Side-chain swaps in an antibody against a DUF4160 protein

The target is a DUF4160 domain-containing protein from Alphaproteobacteria: MATVFHSQRRYRVVVYSNDHPPSHVHVLGKGCEARYRLNCPDGPVSLWDYEGDWAFRHIVELGEEIAARLEACCAAWSRIHG

The starting antibody Fv, with VH and VL each numbered sequentially, is: VH: EVQLQESGPGLVKPGGSLSLSCAASGFTFSDFVMSWVRQTPERGLEWVAYIYKSGVPSYAPSTVKGRFTVSRDNAKNTLYLQMNSLTSEDTAVYYCAAMGYDDDNMKYYWGQGTLVTVSS VL: DIQMTQSPASLSASVGDRVTITCRASENIHKLLAWYQQKPGKSPKLLVYNATSLAEGVPSRFSGSGSGTDFSLTISSLQPEDFATYYCQHVLFQPGTFGSGTKLEIK

A model of the two together, with the target as the first chain:
């Protein structure tokens, strides 16, 4: 498991060592989990699925933060599956 | 009162270029994700591009790749779409749209649409 | 890409009828589905978001249901102003794939 970054609302954005294509990240926090497809190298970042009682504002904000760091997220994915 | 007003209709020859703009008022533009959606009778509604509050863009993967550029000017409350290398398949009504949340209530505003015609 | 299969393509009904239209996603999209109404010559209007939440100002005769892959929009008592085309869309923070639409004609 590699942490890519921490979100503004303290969610943790990670890539698991046992993840499989397509390229994606996991977001963990507040008893919730979500997966975002990266569509490396150029995106678009999209929500794949989620579990837990999300505030949808947080899901939107996380998508924006992941997209702003797309290069870092794709690099982290590539280190595992590269 | 929320308003999104696209630039007027455009006629352009195949291979040509066209710039669209969308002027926004009545909401805090910088708090919204902005997008372009187009519509034809044959293909229906089709998203083209969106741009986050930060200015990071995203594009429809196979439809507009490399030909279109979306941008925004938060100081002028204006969304832009630069369209290059146009073909007849790009003929459509283009809508400016804004999406955001007020607490947990989704707000999704649409402009009136502007017709883009690509014809020889 | 997620495909949205909408049915029926067209529907005729009378004022006062209960009308249900459906939308199926090609994969699980949870409740990330919106419904729109579009009248001829007008832009789409949001009716429902998150599968079941009514947008501001939408009459209570409209309701959305479903999660996962199967979704429905129901009009409990059809009114003359409900003549329109209805679209579903997989959406949350960006526009996603739209359904092909259901044209509702009032007898």
């Amino acid at each position: 498991m590699a942490t890519v970054f921490h979100s503004q609302r303290r969610y943790r954005v990670v890539v698991y060592s046992n993840d499989h294509p397509p390229s994606h990240v996991h977001v963990l926090g507040k008893g919730c989990e979500a997966r975002y497809r990266l569509n490396c190298p150029d995106g678009p970042v999209s929500l794949w699925d989620y579990e837990g009682d999300w505030a949808f504002r947080h899901i939107v904000e996380l998508g924006e933060e992941i997209a702003a760091r797309l290069e870092a997220c794709c690099a982290a994915w590539s280190r595992i599956h590269g | 009162e929320v308003q999104l007003q696209e630039s007027g209709p455009g006629l352009v020859k195949p291979g040509g270029s066209l710039s669209l703009s969308c002027a926004a008022s009545g909401f805090t533009f910088s708090d919204f994700v902005m997008s372009w959606v187009r519509q034809t009778p044959e293909r229906g509604l089709e998203w083209v591009a969106y741009i986050y509050k930060s200015g990071v863009p995203s594009y429809a993967p196979s439809t507009v790749k490399g030909r279109f550029t979306v941008s925004r000017d938060n100081a002028k409350n204006t969304l832009y779409l630069q369209m290059n290398s146009l073909t007849s398949e790009d003929t459509a009504v283009y809508y400016c749209a804004a999406m955001g949340y007020d607490d947990d209530n989704m707000k999704y505003y649409w402009g009136q649409g502007t017709l883009v015609t690509v014809s020889s | 890409d997620i495909q949205m299969t909408q049915s029926p393509a067209s529907l005729s009904a009378s004022v006062g009828d209960r009308v249900t239209i459906t939308c199926r996603a090609s994969e699980n999209i949870h409740k990330l589905l919106a419904w729109y109404q579009q009248k001829p010559g007008k832009s789409p209007k949001l009716l429902v978001y998150n599968a079941t939440s009514l947008a501001e100002g939408v009459p209570s005769r409209f309701s959305g249901s479903g999660s996962g892959t199967d979704f429905s929009l129901t009009i409990s008592s059809l009114q003359p102003e409900d003549f329109a085309t209805y679209y579903c869309q997989h959406v949350l923070f960006q526009p996603g794939t739209f359904g092909s639409g259901t044209k509702l004609e009032i007898k």

All structures and binding effects here are computational predictions, not experimental measurements.

The first design puts glycine in place of VH Ser58, in CDR-H2, and this raises predicted affinity. Serine only grazes target Pro44, and glycine makes no lasting contact, but the backbone of VH Lys53 gains a hydrogen bond to target Glu64. Glycine's flexibility may help the loop settle. This design becomes the parent, the one that further swaps build on.

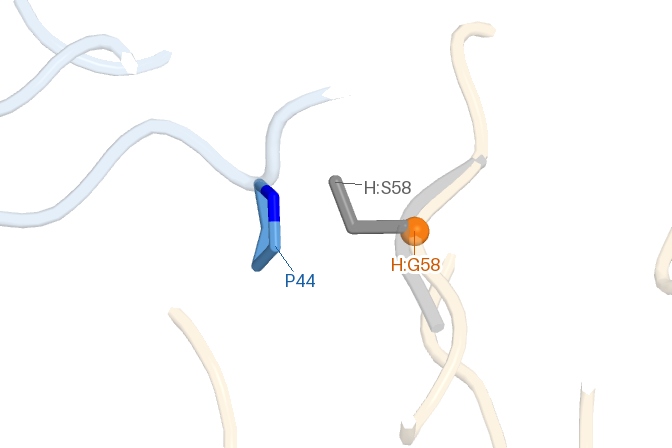
Glycine in place of VH Ser58 near target Pro44, with the old side chain gray, the new one orange and target residues blue. Dashes in these pictures mark polar contacts in a single prediction; the description keeps to bonds found in a majority of the models.

Our model suggests that tyrosine in place of VL Leu32, in CDR-L1, does little to recognition of the target. The ring keeps leucine's contact with target Leu47 and also reaches target Phe56. Gains nearby may be offset in CDR-H2, where the backbones of VH Lys53 and Ser54 lose their hydrogen bonds to target Glu64. The parent keeps leucine.

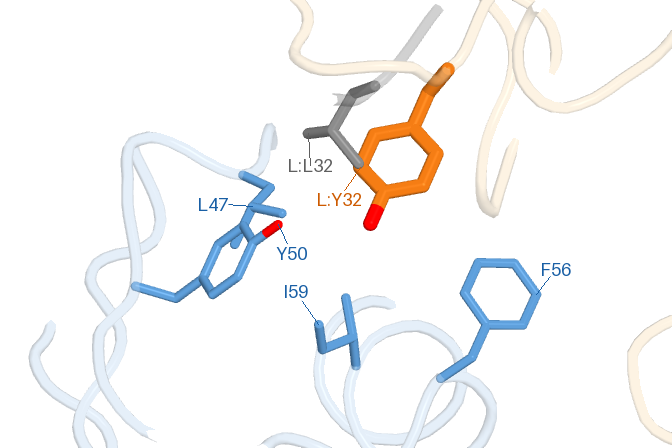
Tyrosine in place of VL Leu32, with target Leu47, Tyr50, Phe56 and Ile59.

The variant with glutamate in place of VH Asp104, in CDR-H3, is predicted to bind about as well as the parent. Aspartate forms a salt bridge with target Arg57, which the longer glutamate only brushes. That particular bridge seems to be dispensable, though with nothing gained, aspartate stays.

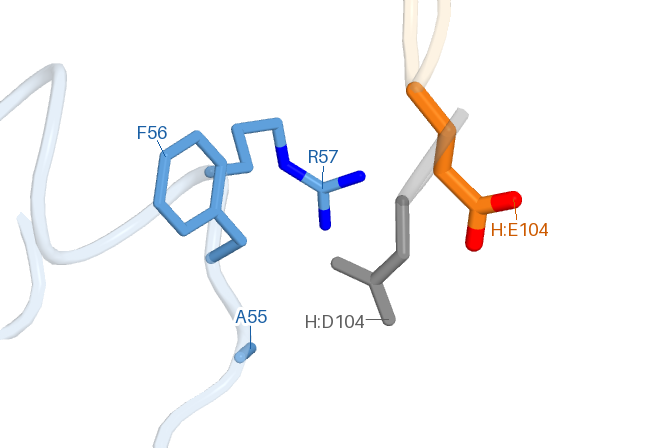
Glutamate in place of VH Asp104, with target Ala55, Phe56 and Arg57.

With the parent as the baseline, methionine in place of VL Leu32 leaves predicted affinity about level. Both side chains are hydrophobic and both rest against target Leu47, so one plausibly does the other's job. The swap is not kept.

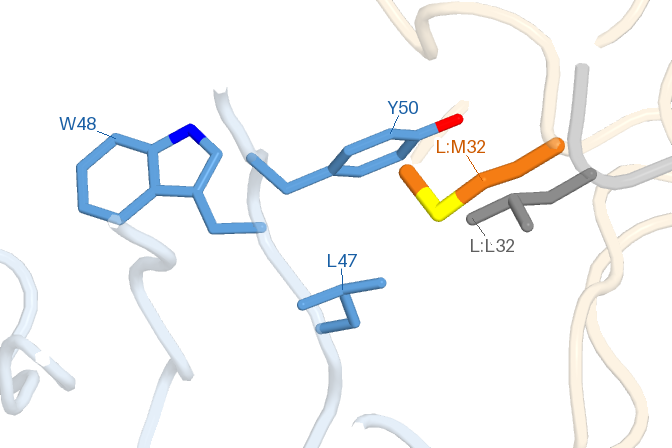
Methionine in place of VL Leu32, with target Leu47, Trp48 and Tyr50.

Modelling suggests that phenylalanine in place of VL His30, in CDR-L1, hinders recognition. Histidine lies against target Asp49 and Tyr50 and hydrogen-bonds to the aspartate. Phenylalanine covers both and reaches target Trp48, but its ring cannot supply that bond. The CDR-H2 backbone bonds to target Glu64 also disappear. Extra nonpolar contact is apparently a poor trade here, and histidine stays.

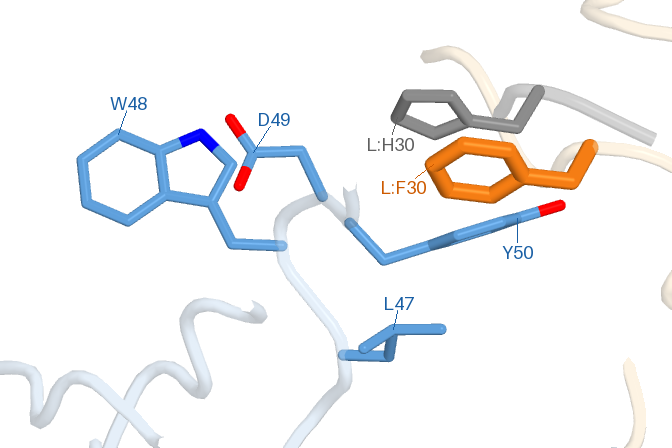
Phenylalanine in place of VL His30, with target Leu47, Trp48, Asp49 and Tyr50.

The variant with arginine in place of VL Leu32 is expected to bind worse. It gives up target Leu47 for target Phe56 and finds no salt bridge. Since leucine, methionine and tyrosine all hold Leu47 and fare alike, this position probably wants an uncharged side chain against that hydrophobic residue. The parent stands.

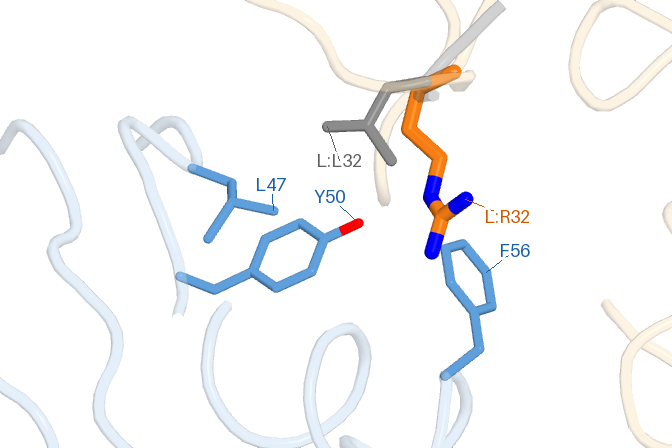
Arginine in place of VL Leu32, with target Leu47, Tyr50 and Phe56.

Tyrosine in place of VH Gly100, in CDR-H3, lifts predicted affinity above the parent's. Neither residue makes sustained contact with the target. Elsewhere, the VH Ser54 side chain gains a hydrogen bond to target Glu64, while the VH Lys53 backbone loses one. The contacts do not really explain the result, although replacing glycine might steady the loop. This design is the new parent.

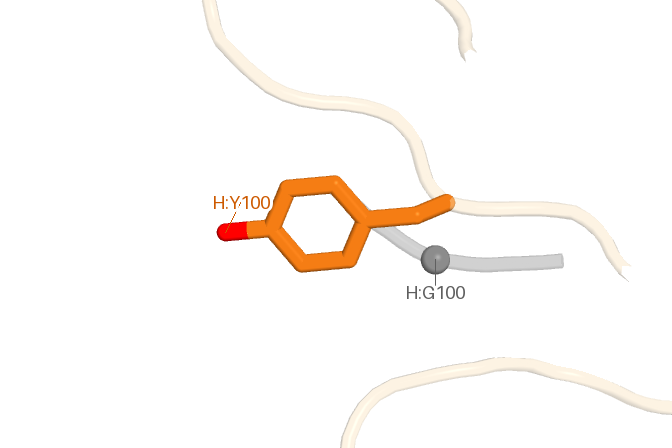
Tyrosine in place of VH Gly100, with no target residue close enough to be drawn.

Our model suggests that aspartate in place of VH Lys53, in CDR-H2, weakens recognition. The parent's lysine has only glancing contact with target Glu64, but its charge is complementary. Aspartate sets one negative charge beside another, and repulsion is the likely cost. Lysine is retained.

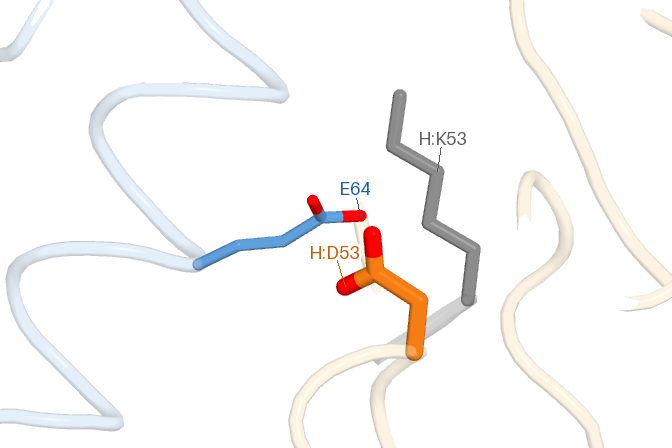
Aspartate in place of VH Lys53, with target Glu64.

The variant with alanine in place of VH Tyr52, also in CDR-H2, binds worse in the model. Tyrosine lies across the target helix at Gly63 and Glu64, where glycine's lack of a side chain leaves room for a ring. Alanine scarcely reaches Glu64. The pose shifts, making some new contacts, but VH Ser54 loses its bonds to Glu64 and VH Tyr50 leaves target Pro44. The ring may help position the whole loop, and it stays.

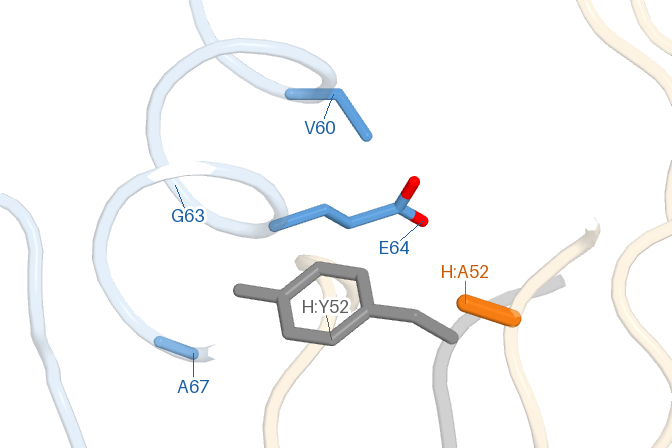
Alanine in place of VH Tyr52, with target Val60, Gly63, Glu64 and Ala67.

Against the same parent, arginine in place of VH Tyr52 lowers predicted affinity sharply. Arginine touches target Ala67 and forms a salt bridge with target Glu64, which sounds attractive. Yet it leaves target Gly63, and the VH Ser54 and Tyr50 contacts vanish as they do with alanine. A salt bridge seems unable to replace the ring's fit, and the swap is dropped.

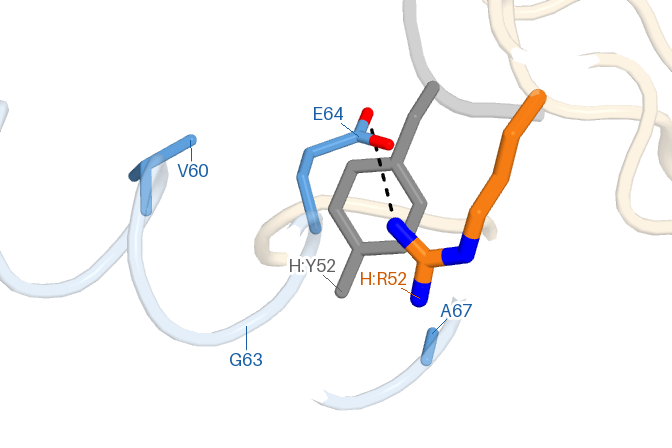
Arginine in place of VH Tyr52, with target Val60, Gly63, Glu64 and Ala67.

Modelling suggests that asparagine in place of VH Tyr52 greatly hinders recognition. The short amide hardly meets target Glu64, and although VH Lys53 gains a salt bridge to that residue, VH Ser54 again loses its bonds. The contacts do not show why this costs more than alanine. Tyrosine remains.

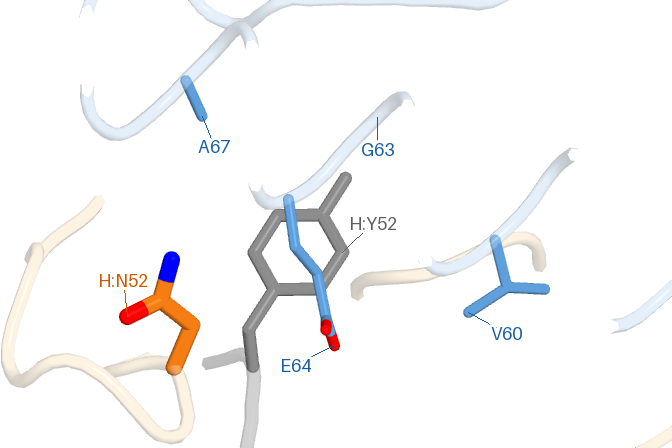
Asparagine in place of VH Tyr52, with target Val60, Gly63, Glu64 and Ala67.

The variant with histidine in place of VH Tyr52 is predicted to bind about as well as the parent. The smaller ring gives up target Gly63 but still lies against target Glu64, and the VH Ser54 bonds survive, though VL Gln94 loses its bond to the backbone of target Val45. This suggests that a flat aromatic ring is what counts. The parent is unchanged.

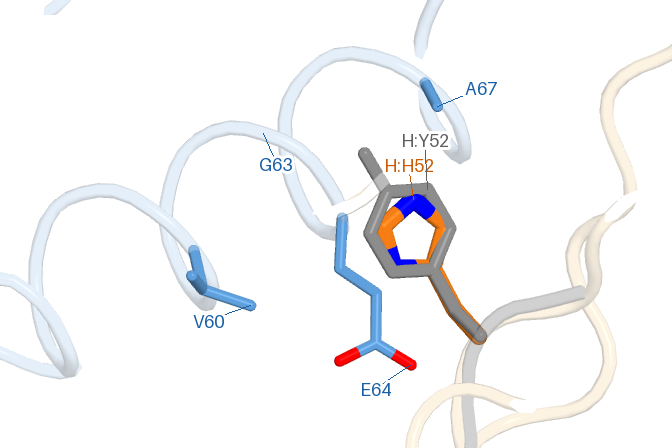
Histidine in place of VH Tyr52, with target Val60, Gly63, Glu64 and Ala67.

Histidine in place of VL Phe93, in CDR-L3, lowers predicted affinity relative to the parent. Phenylalanine sits on hydrophobic target Ile59 and Val60, whereas histidine lies by target Pro44 and Ser46. VL Leu92 gains a backbone bond with target Leu47, but VL Gln94 loses its bond to target Val45. The more polar ring probably suits the hydrophobic patch poorly, and it is not kept.

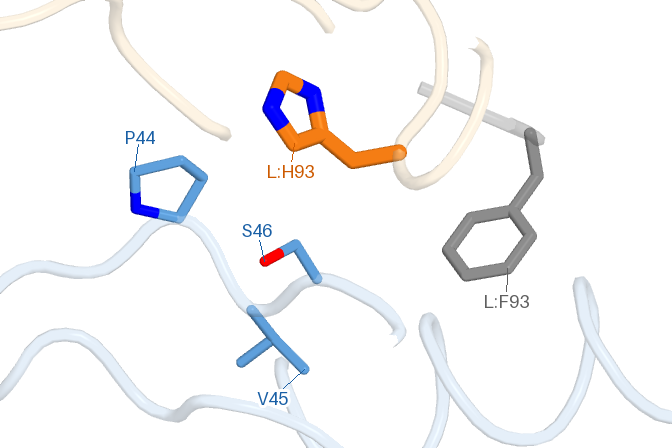
Histidine in place of VL Phe93, with the old binder overlaid on the new pose and target Pro44, Val45 and Ser46 shown.

Our model suggests that lysine in place of VH Tyr52 severely impairs recognition. The tyrosine's contact with target Gly63 and Glu64 has no counterpart to examine, because this design yields no reliable bound structure. The outcome does echo arginine, hinting that a flexible, positive chain cannot stand in for the ring. The parent carries on.

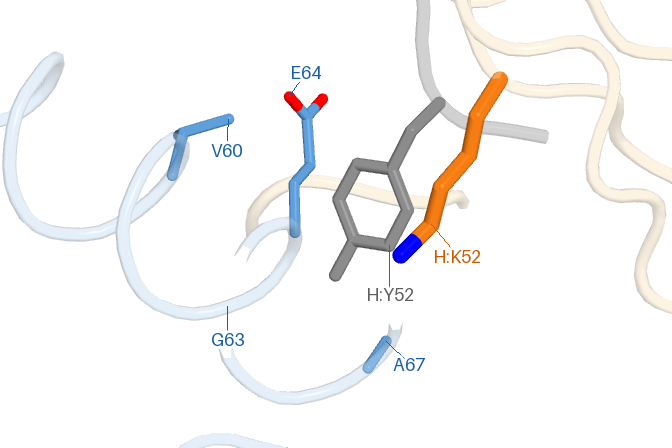
Lysine in place of VH Tyr52, with target Val60, Gly63, Glu64 and Ala67.

The variant with asparagine in place of VH Tyr101, in CDR-H3, is expected to bind worse. Tyrosine spans target Phe56 and Val60, while asparagine reaches only Phe56. VH Tyr52 also slips off target Gly63, and the VH Ser54 backbone bond is lost. A small polar side chain likely covers this hydrophobic surface less well, so tyrosine stays.

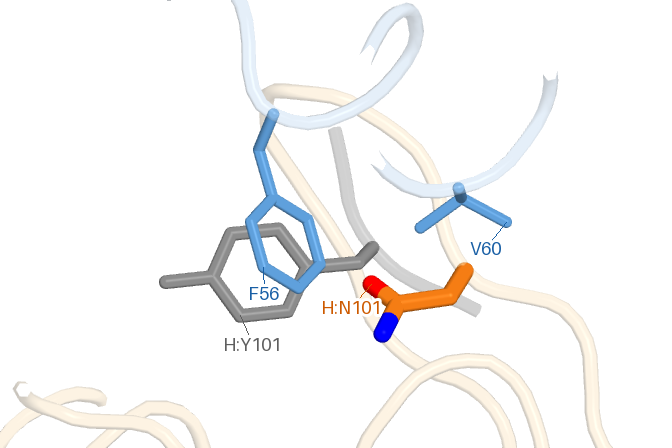
Asparagine in place of VH Tyr101, with target Phe56 and Val60.

With the parent as the baseline, valine in place of VL Phe93 raises predicted affinity. Valine lets go of target Ile59 but holds target Val60, and neighboring VL Gln94 now rests against target Ser46. Unlike histidine, valine keeps this position hydrophobic, and its smaller size may let the loop sit closer. This design takes over as the parent.

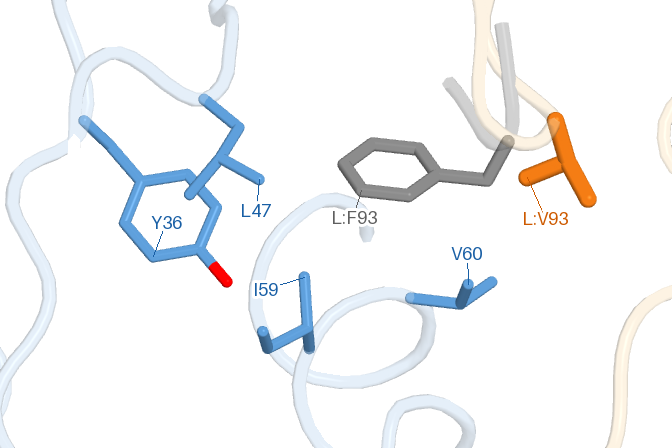
Valine in place of VL Phe93, with target Tyr36, Leu47, Ile59 and Val60.

Modelling suggests that leucine in place of VL Lys31, in CDR-L1, makes little difference to recognition. Lysine has no consistent target contact, and leucine just skims target Tyr50, while VL Gln94 loses its contact with target Ser46. The position appears peripheral, and lysine stays.

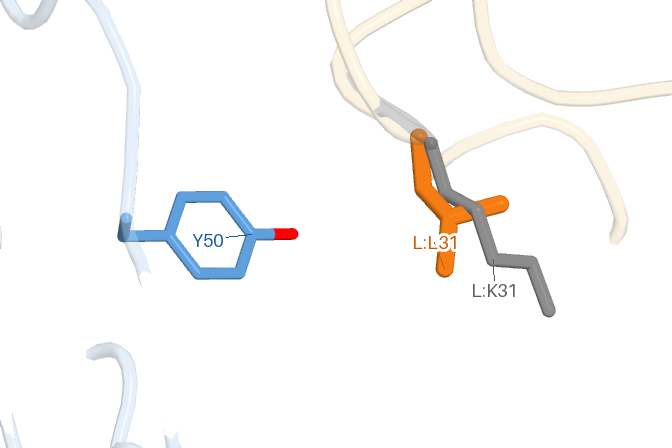
Leucine in place of VL Lys31, with target Tyr50.

The best design overall carries glycine at VH 58, tyrosine at VH 100 and valine at VL 93. It is predicted to bind far better than the starting antibody, with a confidently modelled interface: VH: EVQLQESGPGLVKPGGSLSLSCAASGFTFSDFVMSWVRQTPERGLEWVAYIYKSGVPGYAPSTVKGRFTVSRDNAKNTLYLQMNSLTSEDTAVYYCAAMYYDDDNMKYYWGQGTLVTVSS VL: DIQMTQSPASLSASVGDRVTITCRASENIHKLLAWYQQKPGKSPKLLVYNATSLAEGVPSRFSGSGSGTDFSLTISSLQPEDFATYYCQHVLVQPGTFGSGTKLEIK

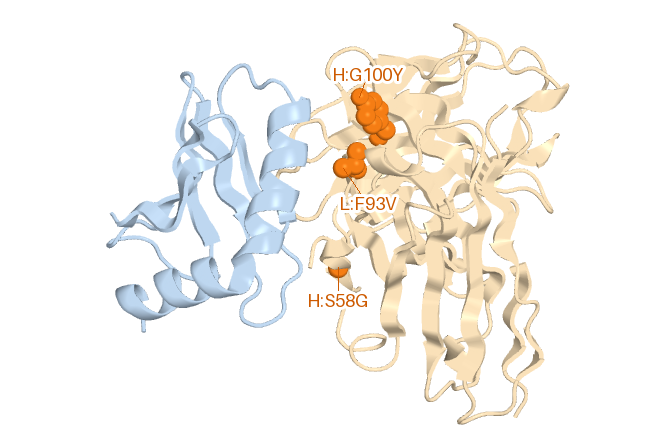
The whole final complex, with the target pale blue, the binder pale orange and the side chains that differ from the start as orange spheres.

On the target's helical face, the predictions favor an aromatic ring at VH 52, tyrosine or histidine, against target Glu64, with VH Ser54 hydrogen-bonding to the same glutamate. Target Phe56 and Val60 call for nonpolar surface, supplied by VH Tyr101, VL Leu92 and a compact valine at VL 93. Along the target's strand, the predictions favor histidine at VL 30 to bond with target Asp49, and an uncharged, largely hydrophobic residue at VL 32. Glycine at VH 58 and tyrosine at VH 100 seem to help indirectly.

The final model also has salt bridges from VH Asp103 to target Arg57 and from VL Glu27 to target Arg37, plus hydrogen bonds from VH Tyr50 and VL Gln94 to the backbone of target Val45, though no swap tests these binder positions. The predictions disfavor a negative charge at VH 53, arginine at VL 32, phenylalanine at VL 30, histidine at VL 93 and asparagine at VH 101. Most of all, they disfavor giving up the ring at VH 52, even in exchange for a salt bridge.